The binder, an antibody Fv, covers a helical face and the neighbouring loops of a BON domain-containing protein from Nitrospirota. All structures here are modelled, and every statement about binding is a prediction drawn from those models, with no measurement behind it.

Target: MLQLVNEGFVARAVDHDEMICETLVEWYSRRISLRDVSVSVRDGVAILRGRVTTNRDRALAIELAIDAGADDVQDELTLNWPLAA

Starting design: VH: DVQLQESGPSLVKPSQTLSLTCSVTGDSVTSDEWSWIRKFPGNRLEYMGYVLLRGTLYYNPSLKSRISITRDTSKNQYYLDLNSVTTEDTATYYCANTEDDYWGQGTLVTVSA VL: DIVLTQSPATLSVTPGNSVSLSCRASQSIEFLLHWYQQKSHESPRLLIKFINQLESGIPSRFSGSGSGTDFTLSINSVETEDFGMYFCQQDYELIPTFGGGTKLEIK

A model of the two together, with the target as the first chain:
């Protein structure tokens, strides 16, 4: 975040959420186990939806969201049996 | 091609700390998840713990007060420290990435006076 | 803690015959059950993920079935390279657990 909101420009807070979201979309798309995870970010909270196959993948998706700058994570993921590979 | 190799002492005295190194080639210790697993005499396997890509740690509750897993990105290594060992910690220790089924060859550590 | 109970502890078989190895979970683990093989002087090797999904390079004589708490590894027409230990592993909890193993040995 190169510009801070403390100068009275509210639009920069929205840019922060968008930057986190764009980062996560790229990170999730690079991992096969997370390709079915979708994310939206609102007020620093990453909302995770879609499917994972293990609780470890769920934990990884959450770890990545925090590392990307989210203040908190709303976990709406479901476990789904993978079809044969 | 990913390869893992355990290294460390083969003999440790009771009450000491067991310290092992896993050297990883073909992958980065920060790009994947890495585990320690041990096999006791009698062929029982125990999943000791693991570290996720960004450093989040999960430890087996039976070991939580004694176990530490750490990484060194510059050496591309990760480590096991197990404090206050007893003879019941005698086992073959494996480093592994179980998601992709990569295992070290295993190292036998004997805890004996 | 989820306990996996494997039976029998030892299974003696003549090559060419078929066998089934049992794994029971102390609570439902849904589909999150994997099978490993470990031969003497080797590291464990993943055979089957998610009850019935054969890993690449594993012969089709291996298969898995079951649901929830009762799982079976089947080997159709056992070959001499199949002898060794077989472990089931649950992946439902964040820390996996293994069954006690079944030793498959030549009769």
């Amino acid at each position: 975040m190169l510009q801070l909101v403390n100068e009275g420009f509210v639009a920069r807070a929205v840019d922060h959420d968008e930057m986190i979201c764009e980062t996560l979309v790229e990170w999730y798309s690079r991992r096969i186990s997370l390709r079915d995870v979708s994310v939206s970010v609102r007020d620093g909270v990453a909302i995770l939806r879609g499917r994972v196959t293990t609780n470890r993948d769920r934990a990884l998706a959450i770890e990545l969201a925090i590392d990307a700058g989210a203040d908190d994570v709303q976990d709406e993921l479901t476990l789904n049996w993978p079809l044969a590979a | 091609d990913v390869q893992l190799q355990e290294s460390g002492p083969s003999l440790v005295k009771p009450s000491q700390t067991l310290s092992l190194t896993c050297s990883v080639t073909g992958d980065s210790v920060t790009s994947d998840e890495w585990s320690w697993i041990r096999k006791f005499p009698g062929n029982r396997l125990e999943y000791m713990g693991y570290v996720l890509l960004r450093g989040t740690l999960y430890y087996n509750p039976s070991l939580k007060s004694r176990i530490s897993i750490t990484r060194d990105t510059s050496k591309n290594q990760y480590y096991l420290d197990l404090n206050s060992v007893t003879t019941e910690d005698t086992a073959t220790y494996y480093c592994a990435n179980t998601e992709d089924d990569y295992w070290g060859q295993g190292t036998l550590v004997t805890v004996s006076a | 803690d989820i306990v996996l109970t494997q039976s029998p502890a030892t299974l003696s078989v003549t090559p060419g015959n078929s066998v089934s190895l049992s794994c029971r979970a102390s609570q439902s683990i849904e589909f999150l059950l994997h099978w490993y093989q470990q031969k003497s002087h080797e590291s464990p090797r993943l055979l089957i993920k998610f009850i019935n999904q054969l890993e690449s390079g594993i012969p089709s004589r291996f298969s898995g079935s079951g649901s929830g708490t009762d799982f079976t590894l089947s080997i159709n027409s056992v070959e001499t390279e199949d002898f060794g230990m077989y472990f089931c592993q649950q992946d439902y909890e964040l820390i996996p657990t293994f069954g006690g193993g079944t030793k498959l040995e030549i009769k």

Numbering is sequential along each chain. Binder residues are marked heavy or light, and unmarked numbered residues are the target's. Each step is compared with the parent, the best design so far.

What does heavy Asp32Leu do in CDR-H1? Predicted binding is reduced. The aspartate only grazes the target's Arg31. Leucine rests against it, but heavy Leu53 loses its own contact there, so one contact may simply displace another.

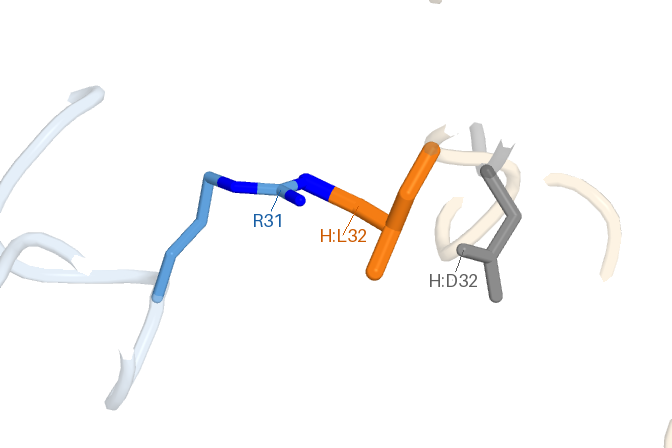
Heavy Asp32Leu beside Arg31, with the old side chain gray, the new one orange and target residues blue. Dashes in these pictures mark polar contacts in a single prediction; the text counts only contacts that most of the models share.

How does heavy Tyr58Phe + heavy Glu99Asp fare? Predicted binding is essentially unchanged. Phenylalanine lies against Ala59 as tyrosine did, and the shorter acid in CDR-H3 keeps the salt bridge to Arg56, still near the like-charged Asp57. The parent stays.

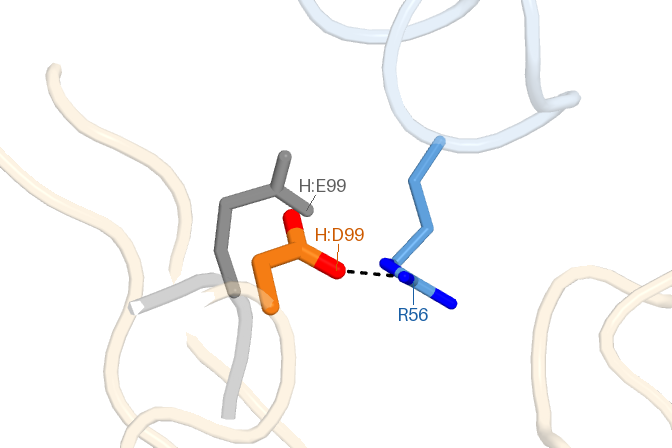
Heavy Glu99Asp with the target's Arg56.

What about heavy Asp32Leu + light Leu33Val? The modelled interface deteriorates. The new leucine reaches Arg31 and Leu60, but heavy Leu53 loses its backbone hydrogen bond to Glu63. Light position 33 has no steady target contact either way, so suspicion falls on the heavy substitution, which also underperformed alone.

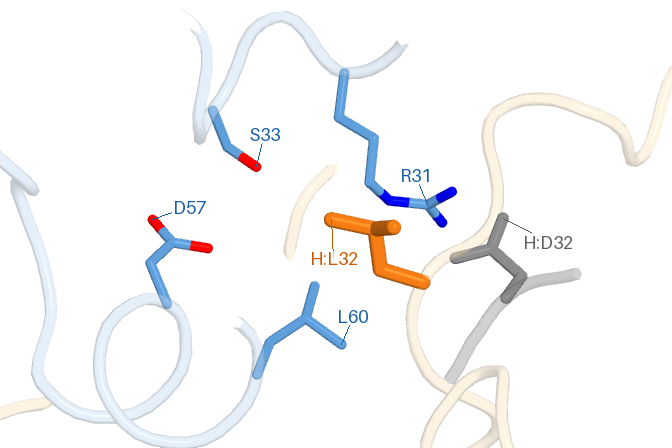
Heavy Asp32Leu among the target's Arg31, Ser33, Asp57 and Leu60.

What follows from heavy Glu99Asp + light Leu32Asp? The variant underperforms badly in silico, and no reliable binding arrangement emerges. Light Leu32 in CDR-L1 normally sits against Thr54. Since heavy Glu99Asp was tolerated earlier, a charge at this nonpolar contact is the likelier cause.

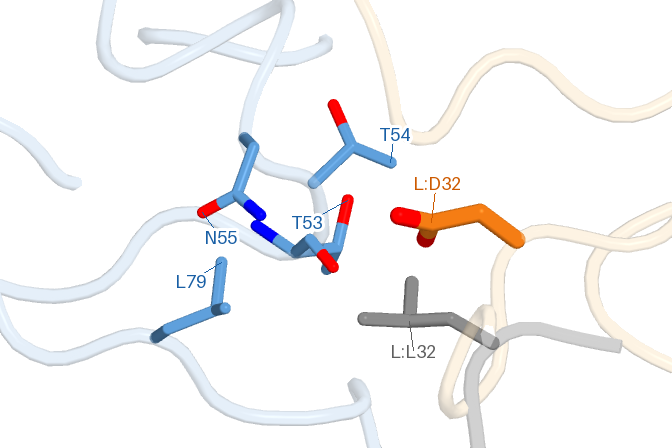
Light Leu32Asp near the target's Thr53, Thr54, Asn55 and Leu79.

Does heavy Ser31Asn matter? Predicted binding stays about level, and the parent is retained. Both residues hydrogen-bond to Arg31 through their backbone, which plausibly makes the side chain unimportant.

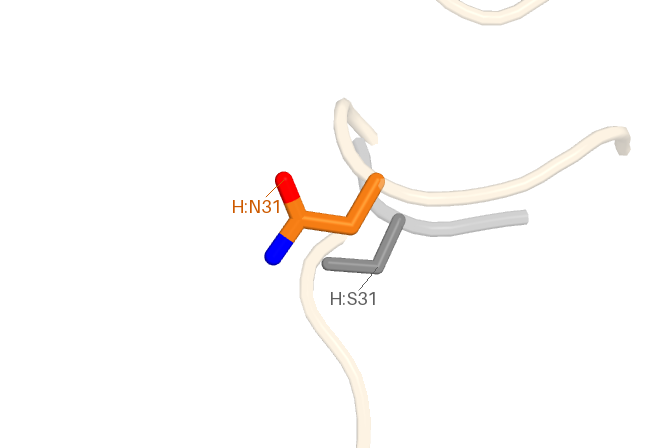
Heavy Ser31Asn, with no target residue close enough to be drawn.

What happens with light Asp91Ser in CDR-L3? Predicted binding is sharply reduced, and the model cannot place the binder with confidence. The aspartate forms a salt bridge with Arg56 that neutral serine cannot replace, suggesting that this charge pair anchors the complex.

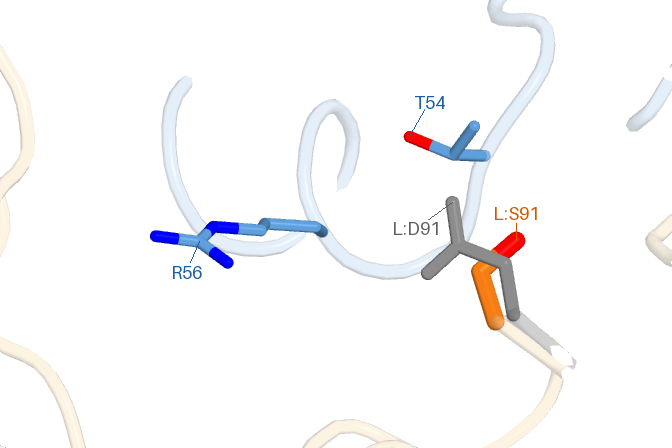
Light Asp91Ser with the target's Thr54 and Arg56.

And heavy Leu53Ser in CDR-H2? It underperforms in silico. Leucine lies against Arg31 and Leu60 and makes a backbone hydrogen bond to Glu63, whereas serine offers only a hydrogen bond to Arg31. Heavy Arg54 also loses hold of Glu63, so leucine's bulk probably helps seat the loop.

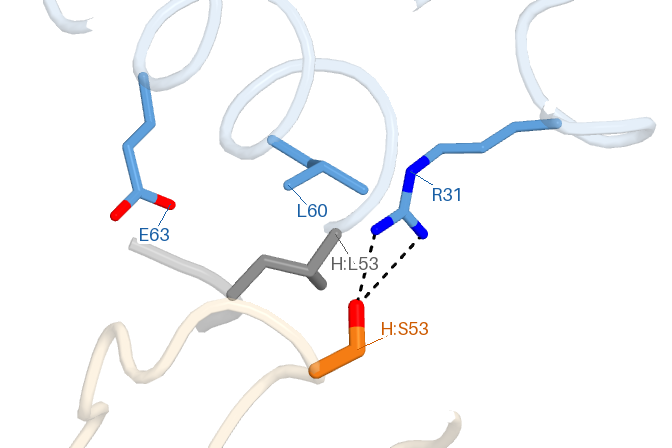
Heavy Leu53Ser with the target's Arg31, Leu60 and Glu63.

How does heavy Glu33Lys + heavy Arg54Trp compare? The modelled interface deteriorates. Lysine turns a salt bridge with Arg56 into a meeting of like charges. Tryptophan touches Trp27, Leu64 and Asp67 but gives up the salt bridge to Asp67 and the backbone bond to Glu63. Either substitution could be responsible.

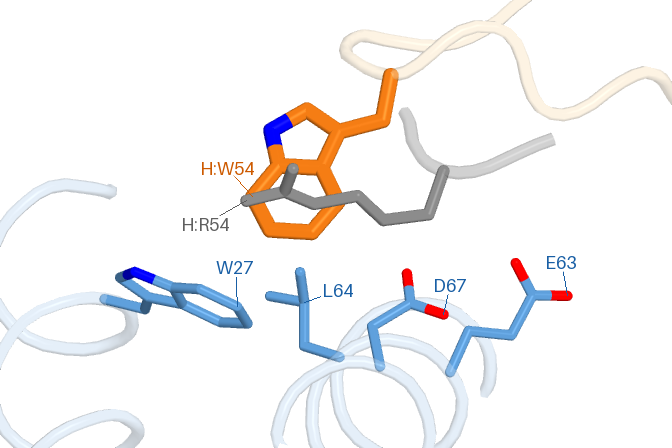
Heavy Arg54Trp among the target's Trp27, Glu63, Leu64 and Asp67.

What does light Leu32Glu bring? Predicted binding is greatly reduced, with no trustworthy model of the complex. Both acids tried in place of the leucine against Thr54 have now had this result, this one unaccompanied. The cost of burying a charge is a reasonable explanation.

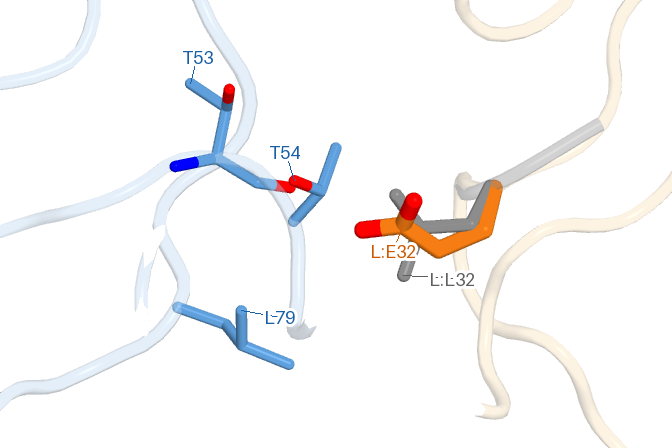
Light Leu32Glu, laid onto the parent's pose, near the target's Thr53, Thr54 and Leu79.

What comes of heavy Arg54Lys + light Phe31Tyr? The modelled interface improves, and this variant becomes the parent. Lysine keeps arginine's interactions with Glu63 and Asp67 and also touches Leu64. Tyrosine preserves the ring's contacts with Thr53, Asn80, Trp81 and Pro82, while adding hydrogen bonds to the backbone of Thr53 and Asn80. Its hydroxyl looks well suited to these loops, but the step cannot apportion the gain.

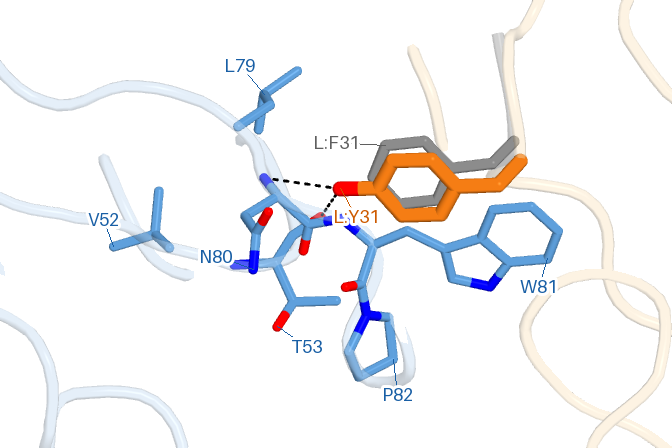
Light Phe31Tyr among the target's Val52, Thr53, Leu79, Asn80, Trp81 and Pro82.

Where does heavy Lys54Arg + heavy Tyr58Phe lead? Predicted binding is reduced. The contacts do not explain it: arginine meets Glu63, Leu64 and Asp67 as lysine does, and phenylalanine still touches Ala59. Heavy Tyr58Phe was part of a neutral pair earlier, which hints at a preference for lysine without isolating it.

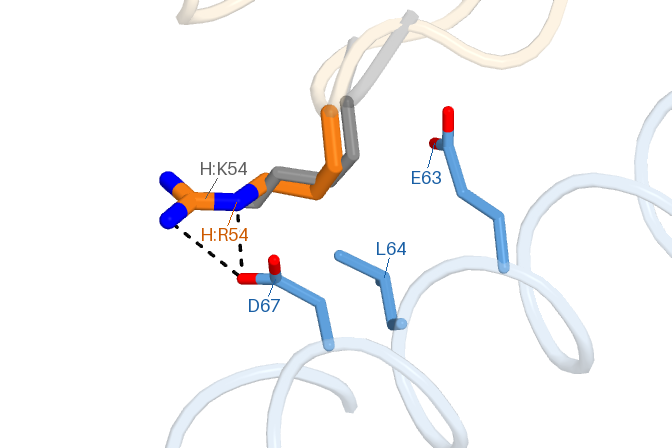
Heavy Lys54Arg with the target's Glu63, Leu64 and Asp67.

What does heavy Glu99Asp do alone? Predicted binding is about the same, so the parent stands. In this parent the glutamate no longer bridges to Arg56, and aspartate restores that link. However, heavy Glu33 stops nestling against Arg56 and heavy Tyr47 loses a hydrogen bond to it, perhaps cancelling the benefit.

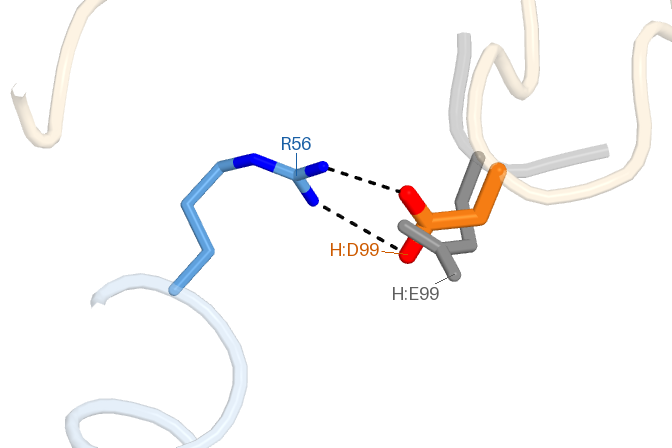
Heavy Glu99Asp next to the target's Arg56.

How about heavy Gly55His + heavy Tyr58Met? The pair underperforms in silico. Histidine hydrogen-bonds to Asp67 in place of glycine's backbone bond to Glu63, and methionine fails to keep the ring's contact with Ala59. Heavy Leu52 also slips off Glu63. CDR-H2 seems to fit the helix less well, though neither substitution is tested alone.

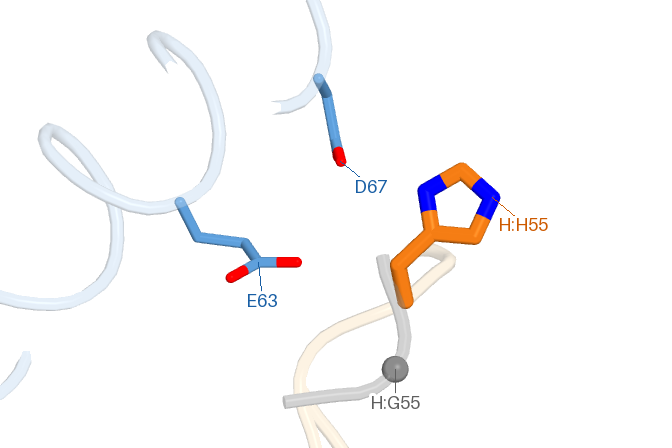
Heavy Gly55His with the target's Glu63 and Asp67.

What is the effect of light Tyr92Asp + light Pro96Arg? The modelled interface deteriorates severely. The backbone hydrogen bond from light position 92 to Asn55 survives. Proline only brushes Arg56, whereas the new arginine presses a positive charge against it. Repulsion is a plausible cause, though losing the tyrosine or proline's rigidity may contribute.

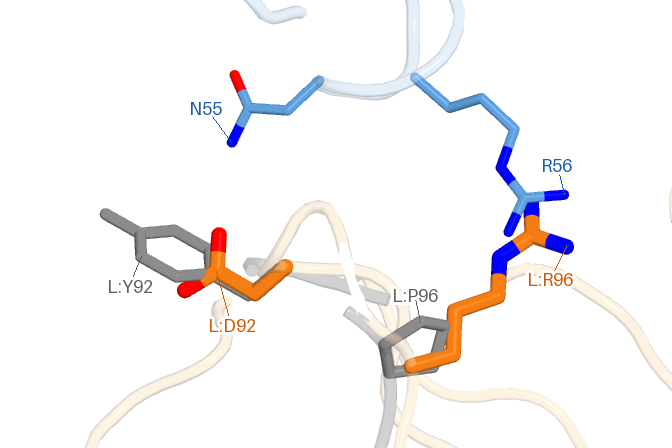
Light Tyr92Asp + light Pro96Arg with the target's Asn55 and Arg56.

What does heavy Glu33Trp do? Predicted binding is improved, and the substitution is carried forward. The salt bridge to Arg56 disappears, as does the hydrogen bond from heavy Tyr47, but tryptophan stays against the arginine. A broad aromatic ring can make a favourable cation–π contact, which may be worth more here because light Asp91 already supplies a countercharge.

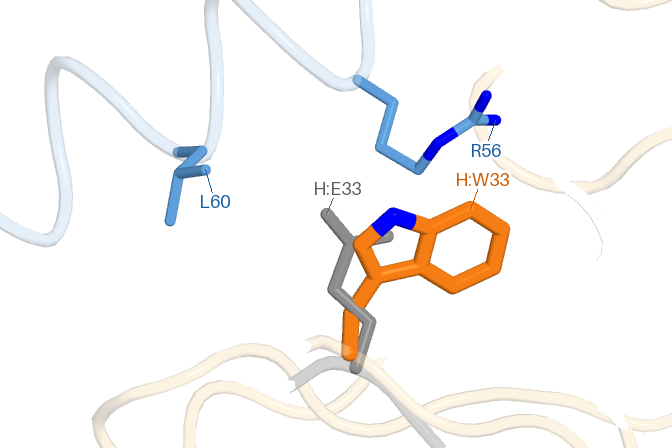
Heavy Glu33Trp with the target's Arg56 and Leu60.

And heavy Tyr50Asp in CDR-H2? Predicted binding is much reduced. Aspartate trades the ring's contact with Arg56 for a salt bridge, while light Asp91 loses its own bridge to that residue. The new acid appears to compete with an established partner while removing useful aromatic cover.

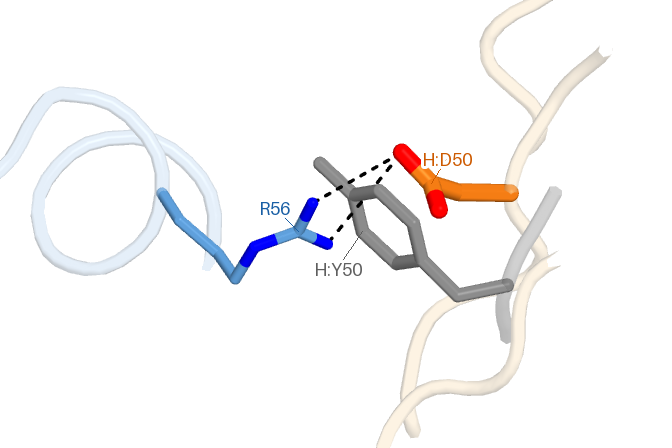
Heavy Tyr50Asp with the target's Arg56.

How does heavy Leu53Glu fare? It underperforms by a wide margin in silico. Glutamate forms a salt bridge with Arg31 but abandons Leu60 and the backbone bond to Glu63. Heavy Ser31 loses its hydrogen bond to Arg31, and heavy Asp32 loses the salt bridge it makes there in this parent. As with serine, a polar residue seems a poor replacement for this leucine.

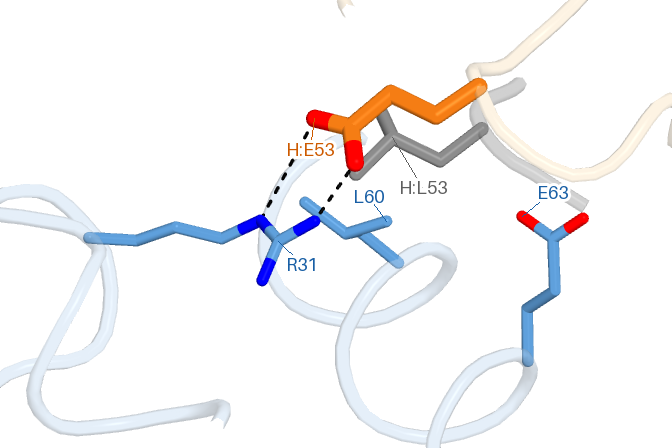
Heavy Leu53Glu with the target's Arg31, Leu60 and Glu63.

What does heavy Glu99Asp do alongside heavy Trp33? The modelled interface improves, and the substitution is kept. Aspartate gains a salt bridge to Arg56 that glutamate lacks here, although both sit near Asp57. This time no other contact is lost, which may explain why a previously neutral substitution now helps.

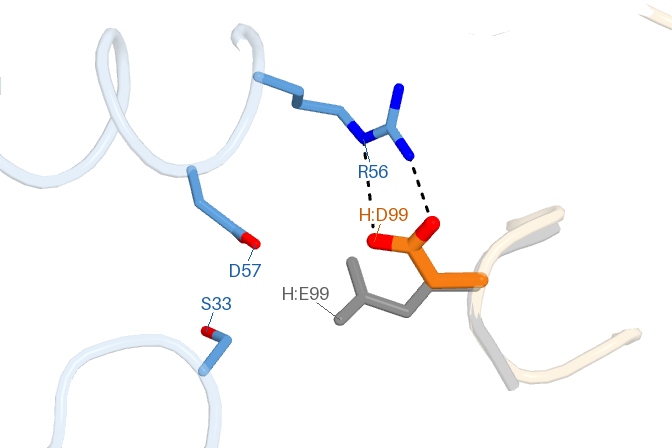
Heavy Glu99Asp with the target's Ser33, Arg56 and Asp57.

The best design overall carries heavy Glu33Trp + heavy Arg54Lys + heavy Glu99Asp + light Phe31Tyr. It far outperforms the starting design in silico, and its interface is modelled with confidence.

Final design: VH: DVQLQESGPSLVKPSQTLSLTCSVTGDSVTSDWWSWIRKFPGNRLEYMGYVLLKGTLYYNPSLKSRISITRDTSKNQYYLDLNSVTTEDTATYYCANTDDDYWGQGTLVTVSA VL: DIVLTQSPATLSVTPGNSVSLSCRASQSIEYLLHWYQQKSHESPRLLIKFINQLESGIPSRFSGSGSGTDFTLSINSVETEDFGMYFCQQDYELIPTFGGGTKLEIK

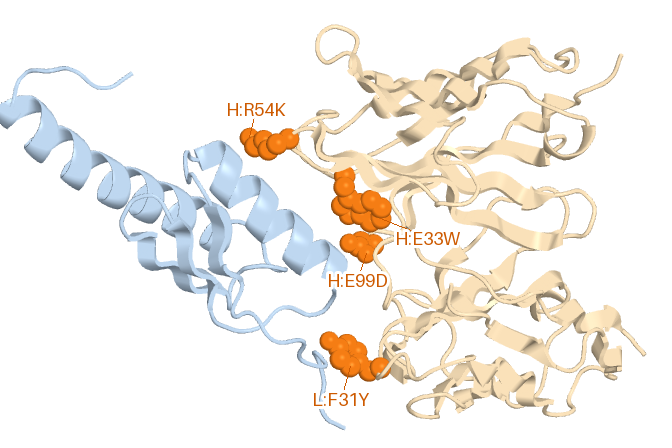
The final complex, with the target pale blue, the binder pale orange and side chains that differ from the start as orange spheres.

For this target, the predictions favour surrounding Arg56 with aromatic rings at heavy 33 and 50 and aspartates at light 91 and heavy 99. Along the helix, they favour leucine at heavy 53 against Leu60 and Arg31, a positive residue at heavy 54 facing Asp67, probably lysine, and intact CDR-H2 backbone bonds to Glu63. Heavy Gly55 and a ring at heavy 58 seem worth keeping, and aspartate is preferred to leucine at heavy 32. At the target's loops, the favoured design has tyrosine at light 31, supplying both a ring and backbone-directed hydrogen bonds, and leucine at light 32 against Thr54.

The predictions argue against acids at light 32, polar residues at heavy 53 and removal of the charge at light 91. Positive charges beside Arg56 also look unfavourable, though they were tried only in paired substitutions. A new salt bridge is best avoided when it costs a close-fitting side chain and displaces an existing partner.